# Mutating a minibinder against a Pseudonocardiaceae N-acetyltransferase

The target was an N-acetyltransferase from Pseudonocardiaceae.

Target sequence: MQPVEINTGTWYLRQIRADSAIDDRPAITAAFNEAALKRYTPQFEIPDLAAAGEYVARRAAEWERDERYSWAIAEPVSGEMVGEVGLKDVDLHQAFANASCWTHPDWRGLGIMGVALRAVLRFGFGALDLHYIGYAHAASNTSSRRVAEKCGFTLDGRLRAAALVDGAREDVLVWSRLATDP

Starting binder sequence: MKKREDFETPEAFFAYMDEVLAELLAEGYSPREAAAFMKENLDVTNDLITFRAEKEGRTLINLP

In silico complex, binder last:
Amino acid sequence: MQPVEINTGTWYLRQIRADSAIDDRPAITAAFNEAALKRYTPQFEIPDLAAAGEYVARRAAEWERDERYSWAIAEPVSGEMVGEVGLKDVDLHQAFANASCWTHPDWRGLGIMGVALRAVLRFGFGALDLHYIGYAHAASNTSSRRVAEKCGFTLDGRLRAAALVDGAREDVLVWSRLATDP
Amino acid sequence: MKKREDFETPEAFFAYMDEVLAELLAEGYSPREAAAFMKENLDVTNDLITFRAEKEGRTLINLP
């Protein structure tokens, strides 16, 4: 689909960009090299601005293919990237997606993701006609657990030993929201 | 700072706001500090993001 930006009333959900007007590469590089984020997202190797540029290009291209819809969470006046929120594993035929999100380390503890993810859920159920939006995190990731709880996800189960975190196996908690949920 | 009513057009006002942002950053304010200052003195955040999106032909929806 074509990209759609969302005004949440407090945070601005826009395209992830690396151009002369807006450059998200430094924020992305800082976030993915911060210890907590790196611990739970080891599959993303973003050591420098060149790798961050490839990340930006990939997130932009995925919209056209209906594979993933990703937004930068931006401070609406300065345009500063404070996090990312998105719908991944998109299957419009099954009316299915999974949520993903991260908050920049300098912006944590401000309730940003509670606002941003709820707006994306409303977009997914309302504008995209999704039925199911999943969310999954490693059991030790208490920040992701709080996001799931604050955004009204239902705990569906626990996948035994499904994650590798710091070289050790741990369970994955799986959550969902349905279009028919209150 | 000047206010929305001091300008004949929305475009002139939003160009002024972008200039104020640039000046605050050049004076050594962080982006967070500059945004807080501008918000405290001006309550036009929704119009600003709408103007920026329209200027580049981007699709914006409101889900407050």
């Amino acid at each position: 689909m074509q990209p759609v930006e969302i005004n949440t009333g407090t945070w601005y959900l826009r395209q992830i960009r690396a151009d002369s007007a807006i450059d998200d590469r430094p924020a992305i590089t800082a976030a993915f090299n911060e210890a907590a984020l790196k611990r739970y997202t080891p599959q993303f190797e973003i050591p420098d601005l060149a790798a961050a540029g490839e990340y930006v290009a990939r997130r932009a291209a995925e919209w056209e293919r209906d594979e993933r819809y990703s937004w930068a969470i931006a401070e609406p006046v300065s345009g500063e990237m404070v996090g990312e929120v998105g719908l991944k594993d998109v299957d419009l035929h099954q009316a299915f997606a999974n949520a993903s999100c991260w908050t920049h380390p300098d912006w944590r503890g401000l309730g940003i993701m509670g606002v941003a993810l709820r707006a994306v859920l409303r977009f997914g159920f309302g504008a995209l006609d999704l039925h199911y939006i999943g969310y999954a995190h490693a059991a030790s990731n208490t920040s992701s657990r709080r996001v799931a709880e604050k955004c009204g996800f239902t705990l569906d189960g626990r996948l035994r030993a499904a994650a590798l975190v710091d070289g050790a196996r741990e369970d994955v908690l799986v959550w969902s929201r349905l279009a028919t949920d209150p | 700072m000047k206010k929305r009513e001091d300008f004949e057009t929305p475009e002139a006002f939003f160009a002024y706001m972008d200039e104020v942002l640039a000046e605050l950053l050049a004076e050594g304010y962080s982006p967070r500090e500059a945004a807080a200052f501008m918000k405290e003195n001006l309550d036009v955040t929704n119009d600003l993001i709408t103007f920026r999106a329209e200027k580049e032909g981007r699709t914006l929806i409101n889900l407050p």

All structures and binding effects described here were computed, not measured.

## Round 1: L63Y

In the starting design, the first template, loop residue L63 lay against target I6, R122 and F123, with backbone hydrogen bonds to N7 and R122. L63Y ranked about the same and was not kept. Tyrosine added target A119 but lost the bond to R122, suggesting room for a larger side chain without net benefit.

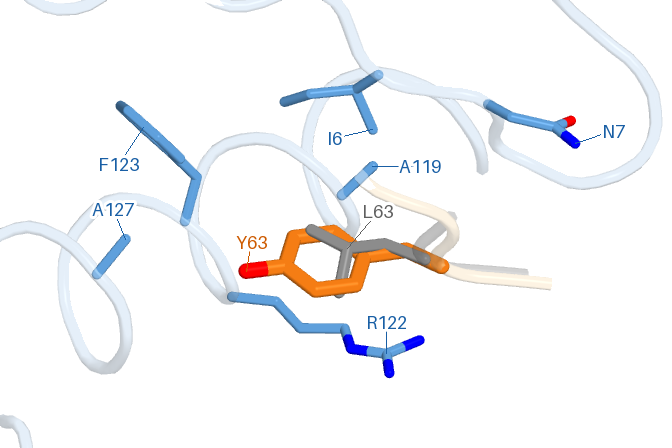
L63Y, with the old side chain gray, the new one orange and target residues, including I6, A119, R122 and F123, blue. In every panel, a dashed line is a polar contact in that particular model; a bond that most other predictions lack is treated as absent in the text.

## Round 2: I61N

I61, in the binder's strand, touched target V4, I6 and F123 and paired backbones with E5 and N7. I61N ranked far worse and was discarded. The variant could not be placed reliably on the target. A polar amide probably suited this hydrophobic patch poorly.

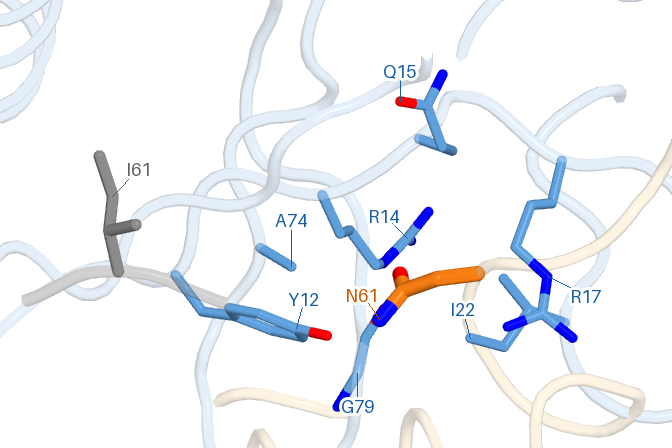
I61N laid onto the template's pose, with target Y12, R14, R17 and I22.

## Round 3: L60R

The neighboring strand residue, L60, rested against target E5, I6, N7 and Y12. L60R was predicted to impair binding severely, so leucine stayed. No dependable model of the complex emerged. A long, charged side chain may have disrupted the strand's fit, despite the nearby acidic E5.

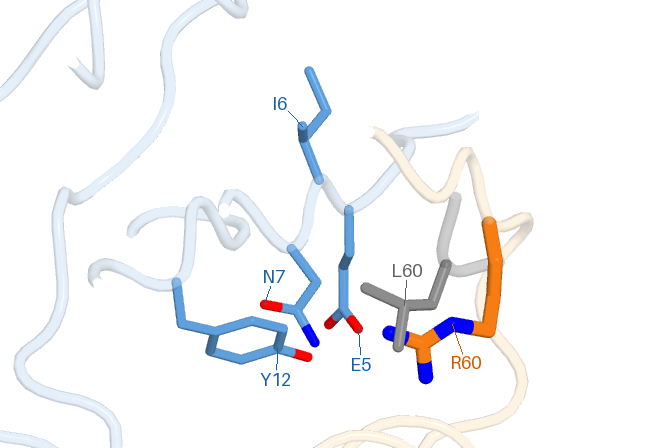
L60R with target E5, I6, N7 and Y12.

## Round 4: R32A

R32, in the binder's second helix, leaned on target W107. R32A left predicted binding essentially unchanged, and the template stood. Alanine still reached W107, so arginine's length and charge seemed dispensable.

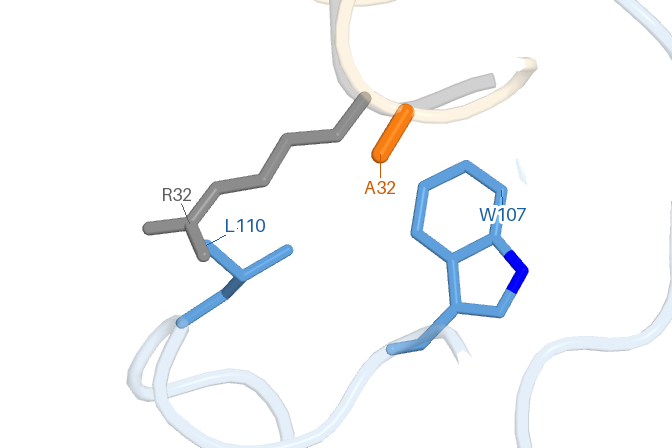
R32A near target W107 and L110, with the old binder laid onto the new pose.

## Round 5: I49M

In the binder's third helix, I49 contacted target Y12 and P76. I49M ranked level with the template and was not adopted. Methionine kept both partners, although binder N46 lost its hydrogen bond to target N7. Either hydrophobic shape apparently served here.

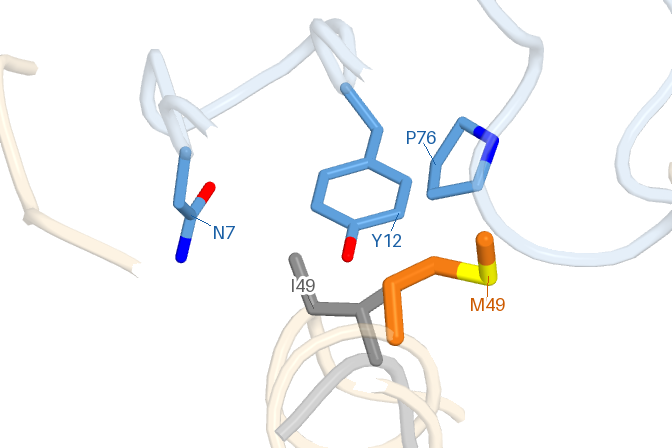
I49M with target N7, Y12 and P76.

## Round 6: R32T

R32T placed a small polar residue where the binder's arginine met target W107. The ranking hardly moved, and arginine remained. Threonine touched target W107 and L110. Together with alanine, it suggested a position tolerant of quite different side chains.

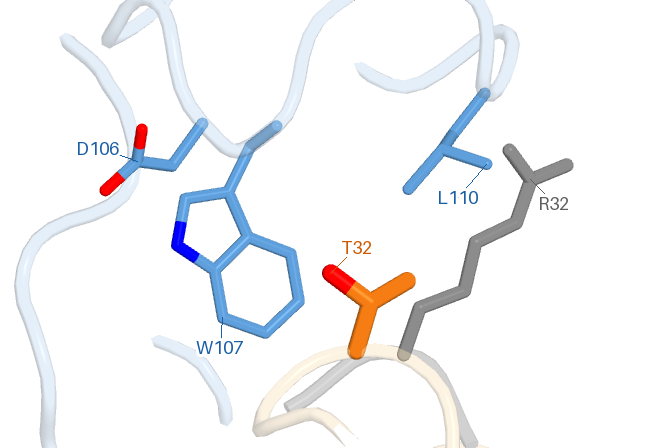
R32T near target D106, W107 and L110, with the old binder laid onto the new pose.

## Round 7: A35N

A35, in the binder's second helix, sat against target E75 and V77. The A35N variant was predicted to bind about as tightly and was set aside. Asparagine retained both contacts, while gains and losses elsewhere may have cancelled out.

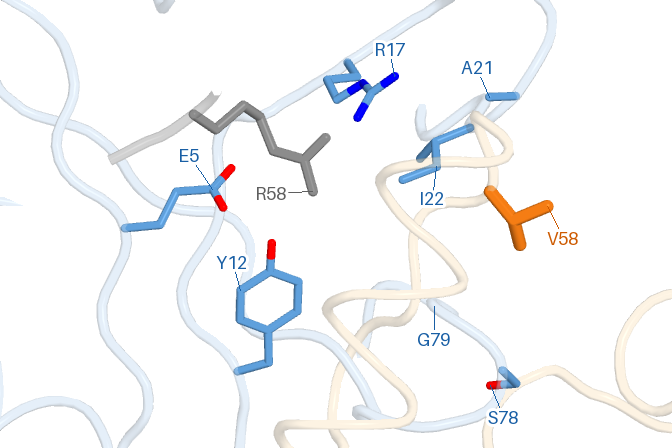
A35N with target E75, V77 and S78.

## Round 8: R58V

This round concerned binder loop residue R58, which formed a salt bridge with target E5 and a hydrogen bond with Y12, close to the like-charged R17. R58V, which was run just before A35N on the same template, ranked far worse and was dropped. Its placement was too uncertain to interpret. Short, branched valine may have removed useful contact or distorted the loop.

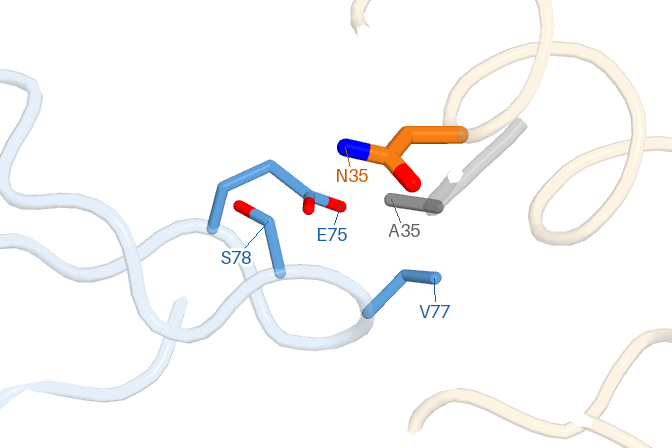
R58V laid onto the template's pose, with target E5, Y12 and R17.

## Round 9: E56S

E56, in the binder's third helix, made a salt bridge with target R17. E56S was predicted to improve binding and became the template. Serine hydrogen-bonded to target E5 instead, while binder R58 lost its salt bridge to E5 and its bond to target Y12. A small, neutral hydroxyl plausibly suited the surroundings of E5 better than another negative charge.

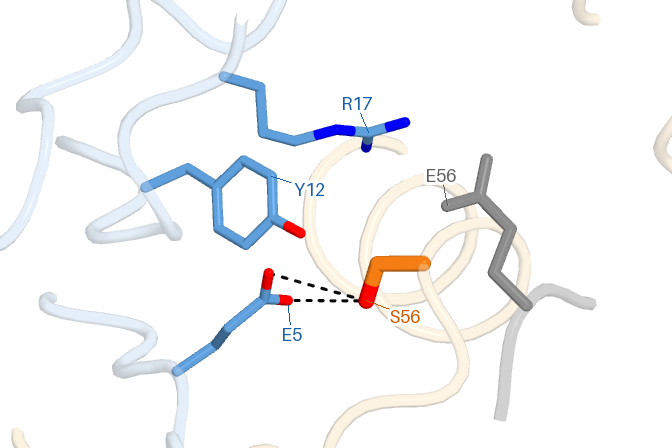
E56S with target E5, Y12 and R17.

## Round 10: L48K

On the new template, L48 in the third helix covered target P76 and V77. With L48K, the design was predicted to bind more weakly, so leucine was retained. Lysine only grazed those residues, probably because its charged tip favored water over a nonpolar surface.

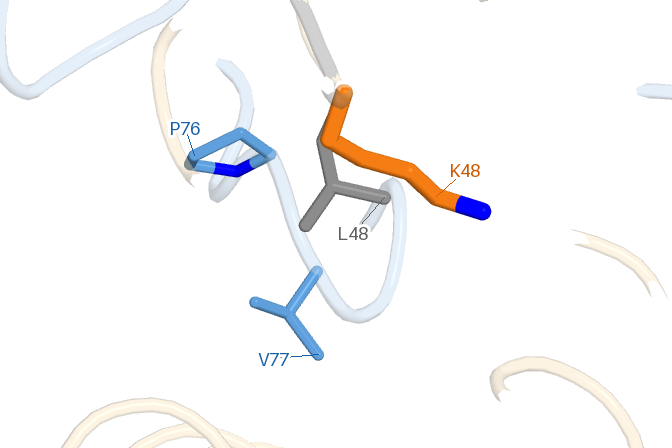
L48K with target P76 and V77.

## Round 11: A53M

A53, also in the binder's third helix, touched target Y12 and hydrogen-bonded to it through the backbone. A53M ranked worse and was rejected. Methionine contacted target N7 and Y12, but the backbone bond disappeared. Its bulk may have shifted the helix from a close fit.

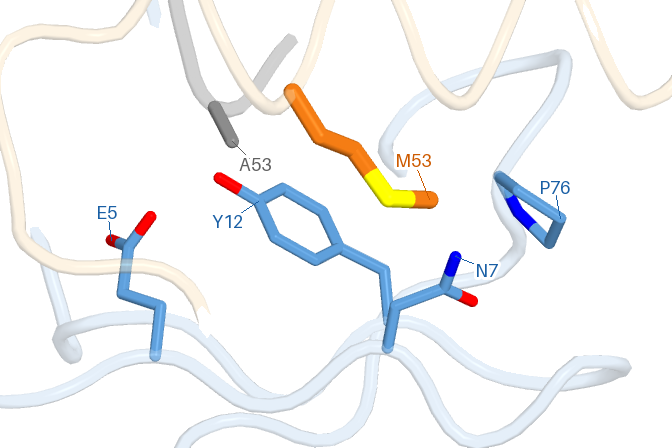
A53M with target E5, N7, Y12 and P76.

## Round 12: T59K

Binder loop residue T59 paired its backbone with that of target E5. T59K made no appreciable difference to the ranking and was not carried forward. Lysine preserved the pairing and added contact with target V4, suggesting that the backbone mattered more than the side chain here.

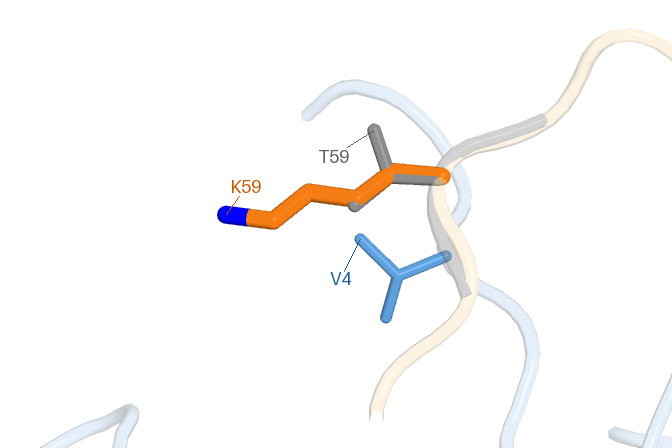
T59K with target V4.

## Round 13: R52W

R52, in the binder's third helix, lay along target Y12 and P76 and hydrogen-bonded to the backbones of P76 and V77. The R52W variant was predicted to bind more tightly, and the mutation joined E56S in the template. Tryptophan kept the bond to P76 and pressed against target Y12, I22 and G79. Its broad ring likely covered this largely nonpolar surface better while still offering a hydrogen-bond donor.

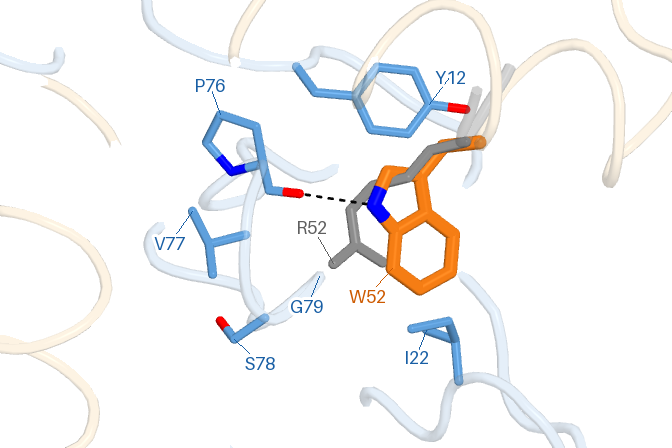
R52W with target Y12, I22, P76, V77 and G79.

## Round 14: M38A

M38, in the binder's second helix, contacted target V77. M38A ranked better and was added to the template. Alanine had no persistent target contact, but binder M17 and K39 now met V77. Removing bulk may have let these residues settle against the target, although the contacts did not establish the cause.

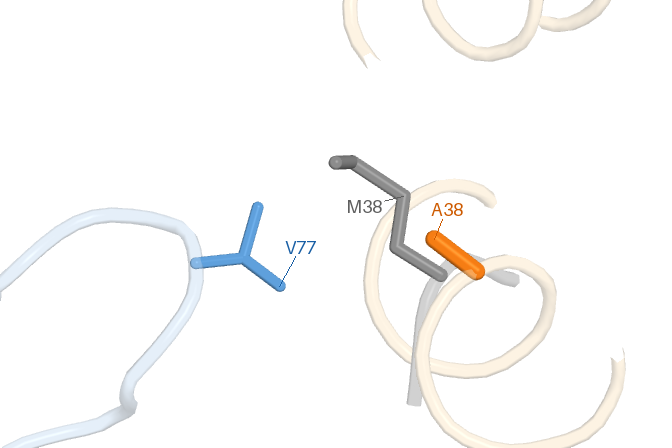
M38A with target V77.

## Round 15: P64R

The binder's C-terminal residue, P64, hydrogen-bonded through its backbone to target R122. P64R was predicted to impair binding greatly, and proline stayed. Arginine kept that bond and also touched target G9, so the contacts did not explain the drop. Repulsion from R122 or loss of proline's rigidity may have contributed.

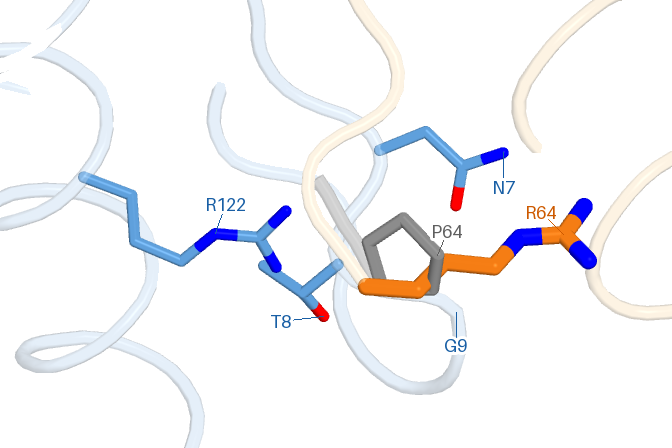
P64R with target N7, T8, G9 and R122.

## Round 16: L21R

L21, in the binder's first helix, only brushed target V77. L21R ranked far worse, leaving the template unchanged. Arginine touched target V77 and S78 and formed a salt bridge with E80. However, binder K39 lost its salt bridge to target E75, and binder A35 and K39 both left V77. The new interactions apparently cost more than they supplied.

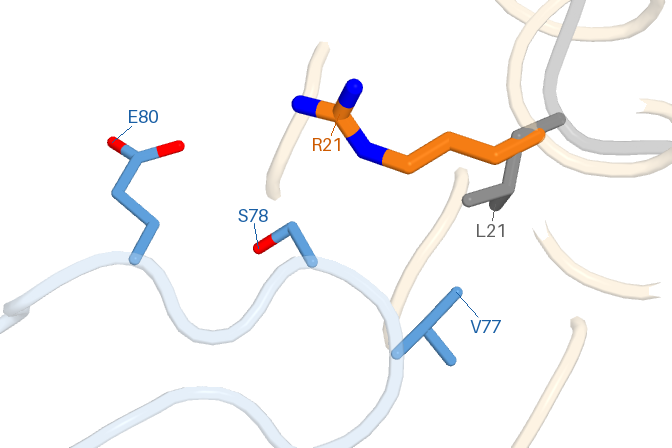
L21R near target V77, S78 and E80, with the old binder laid onto the new pose.

## The resulting design and what the target wanted

The best design carried M38A/R52W/E56S and ranked far better than the start, with a confidently predicted interface.

Final sequence: MKKREDFETPEAFFAYMDEVLAELLAEGYSPREAAAFAKENLDVTNDLITFWAEKSGRTLINLP

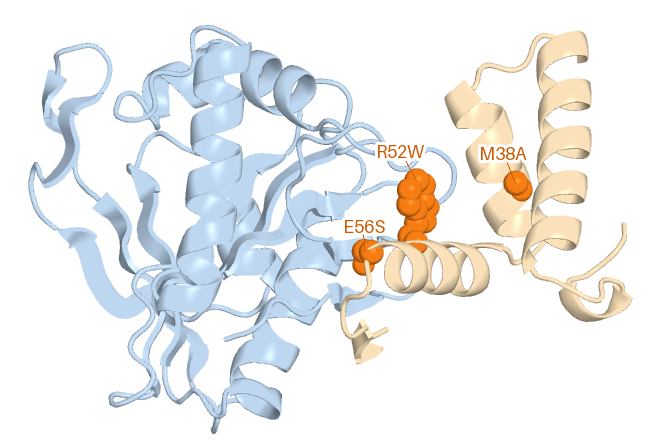
The final complex, with the target pale blue, the binder pale orange and the M38A/R52W/E56S side chains as orange spheres.

The predictions favored a binder whose residues 59, 61 and 63 paired backbones with target E5 and N7. Hydrophobic side chains supported this segment: L60 against target I6, I61 against V4 and F123, and leucine or tyrosine at 63 near F123. The binder's flanking R58 and P64 were best left alone.

Around target Y12, P76 and V77, the models preferred nonpolar binder residues at 48 and 49, tryptophan at 52, and small residues at 38, 53 and 56, with serine at 56 bonding to target E5. Binder K39 supplied a salt bridge to target E75, while binder positions 32, 35 and 59 tolerated the replacements tried.

The predictions argued against new positive charges at binder positions 21, 48, 60 and 64, a polar residue at 61, and extra bulk at 53. An added contact or salt bridge did not by itself mean tighter predicted binding.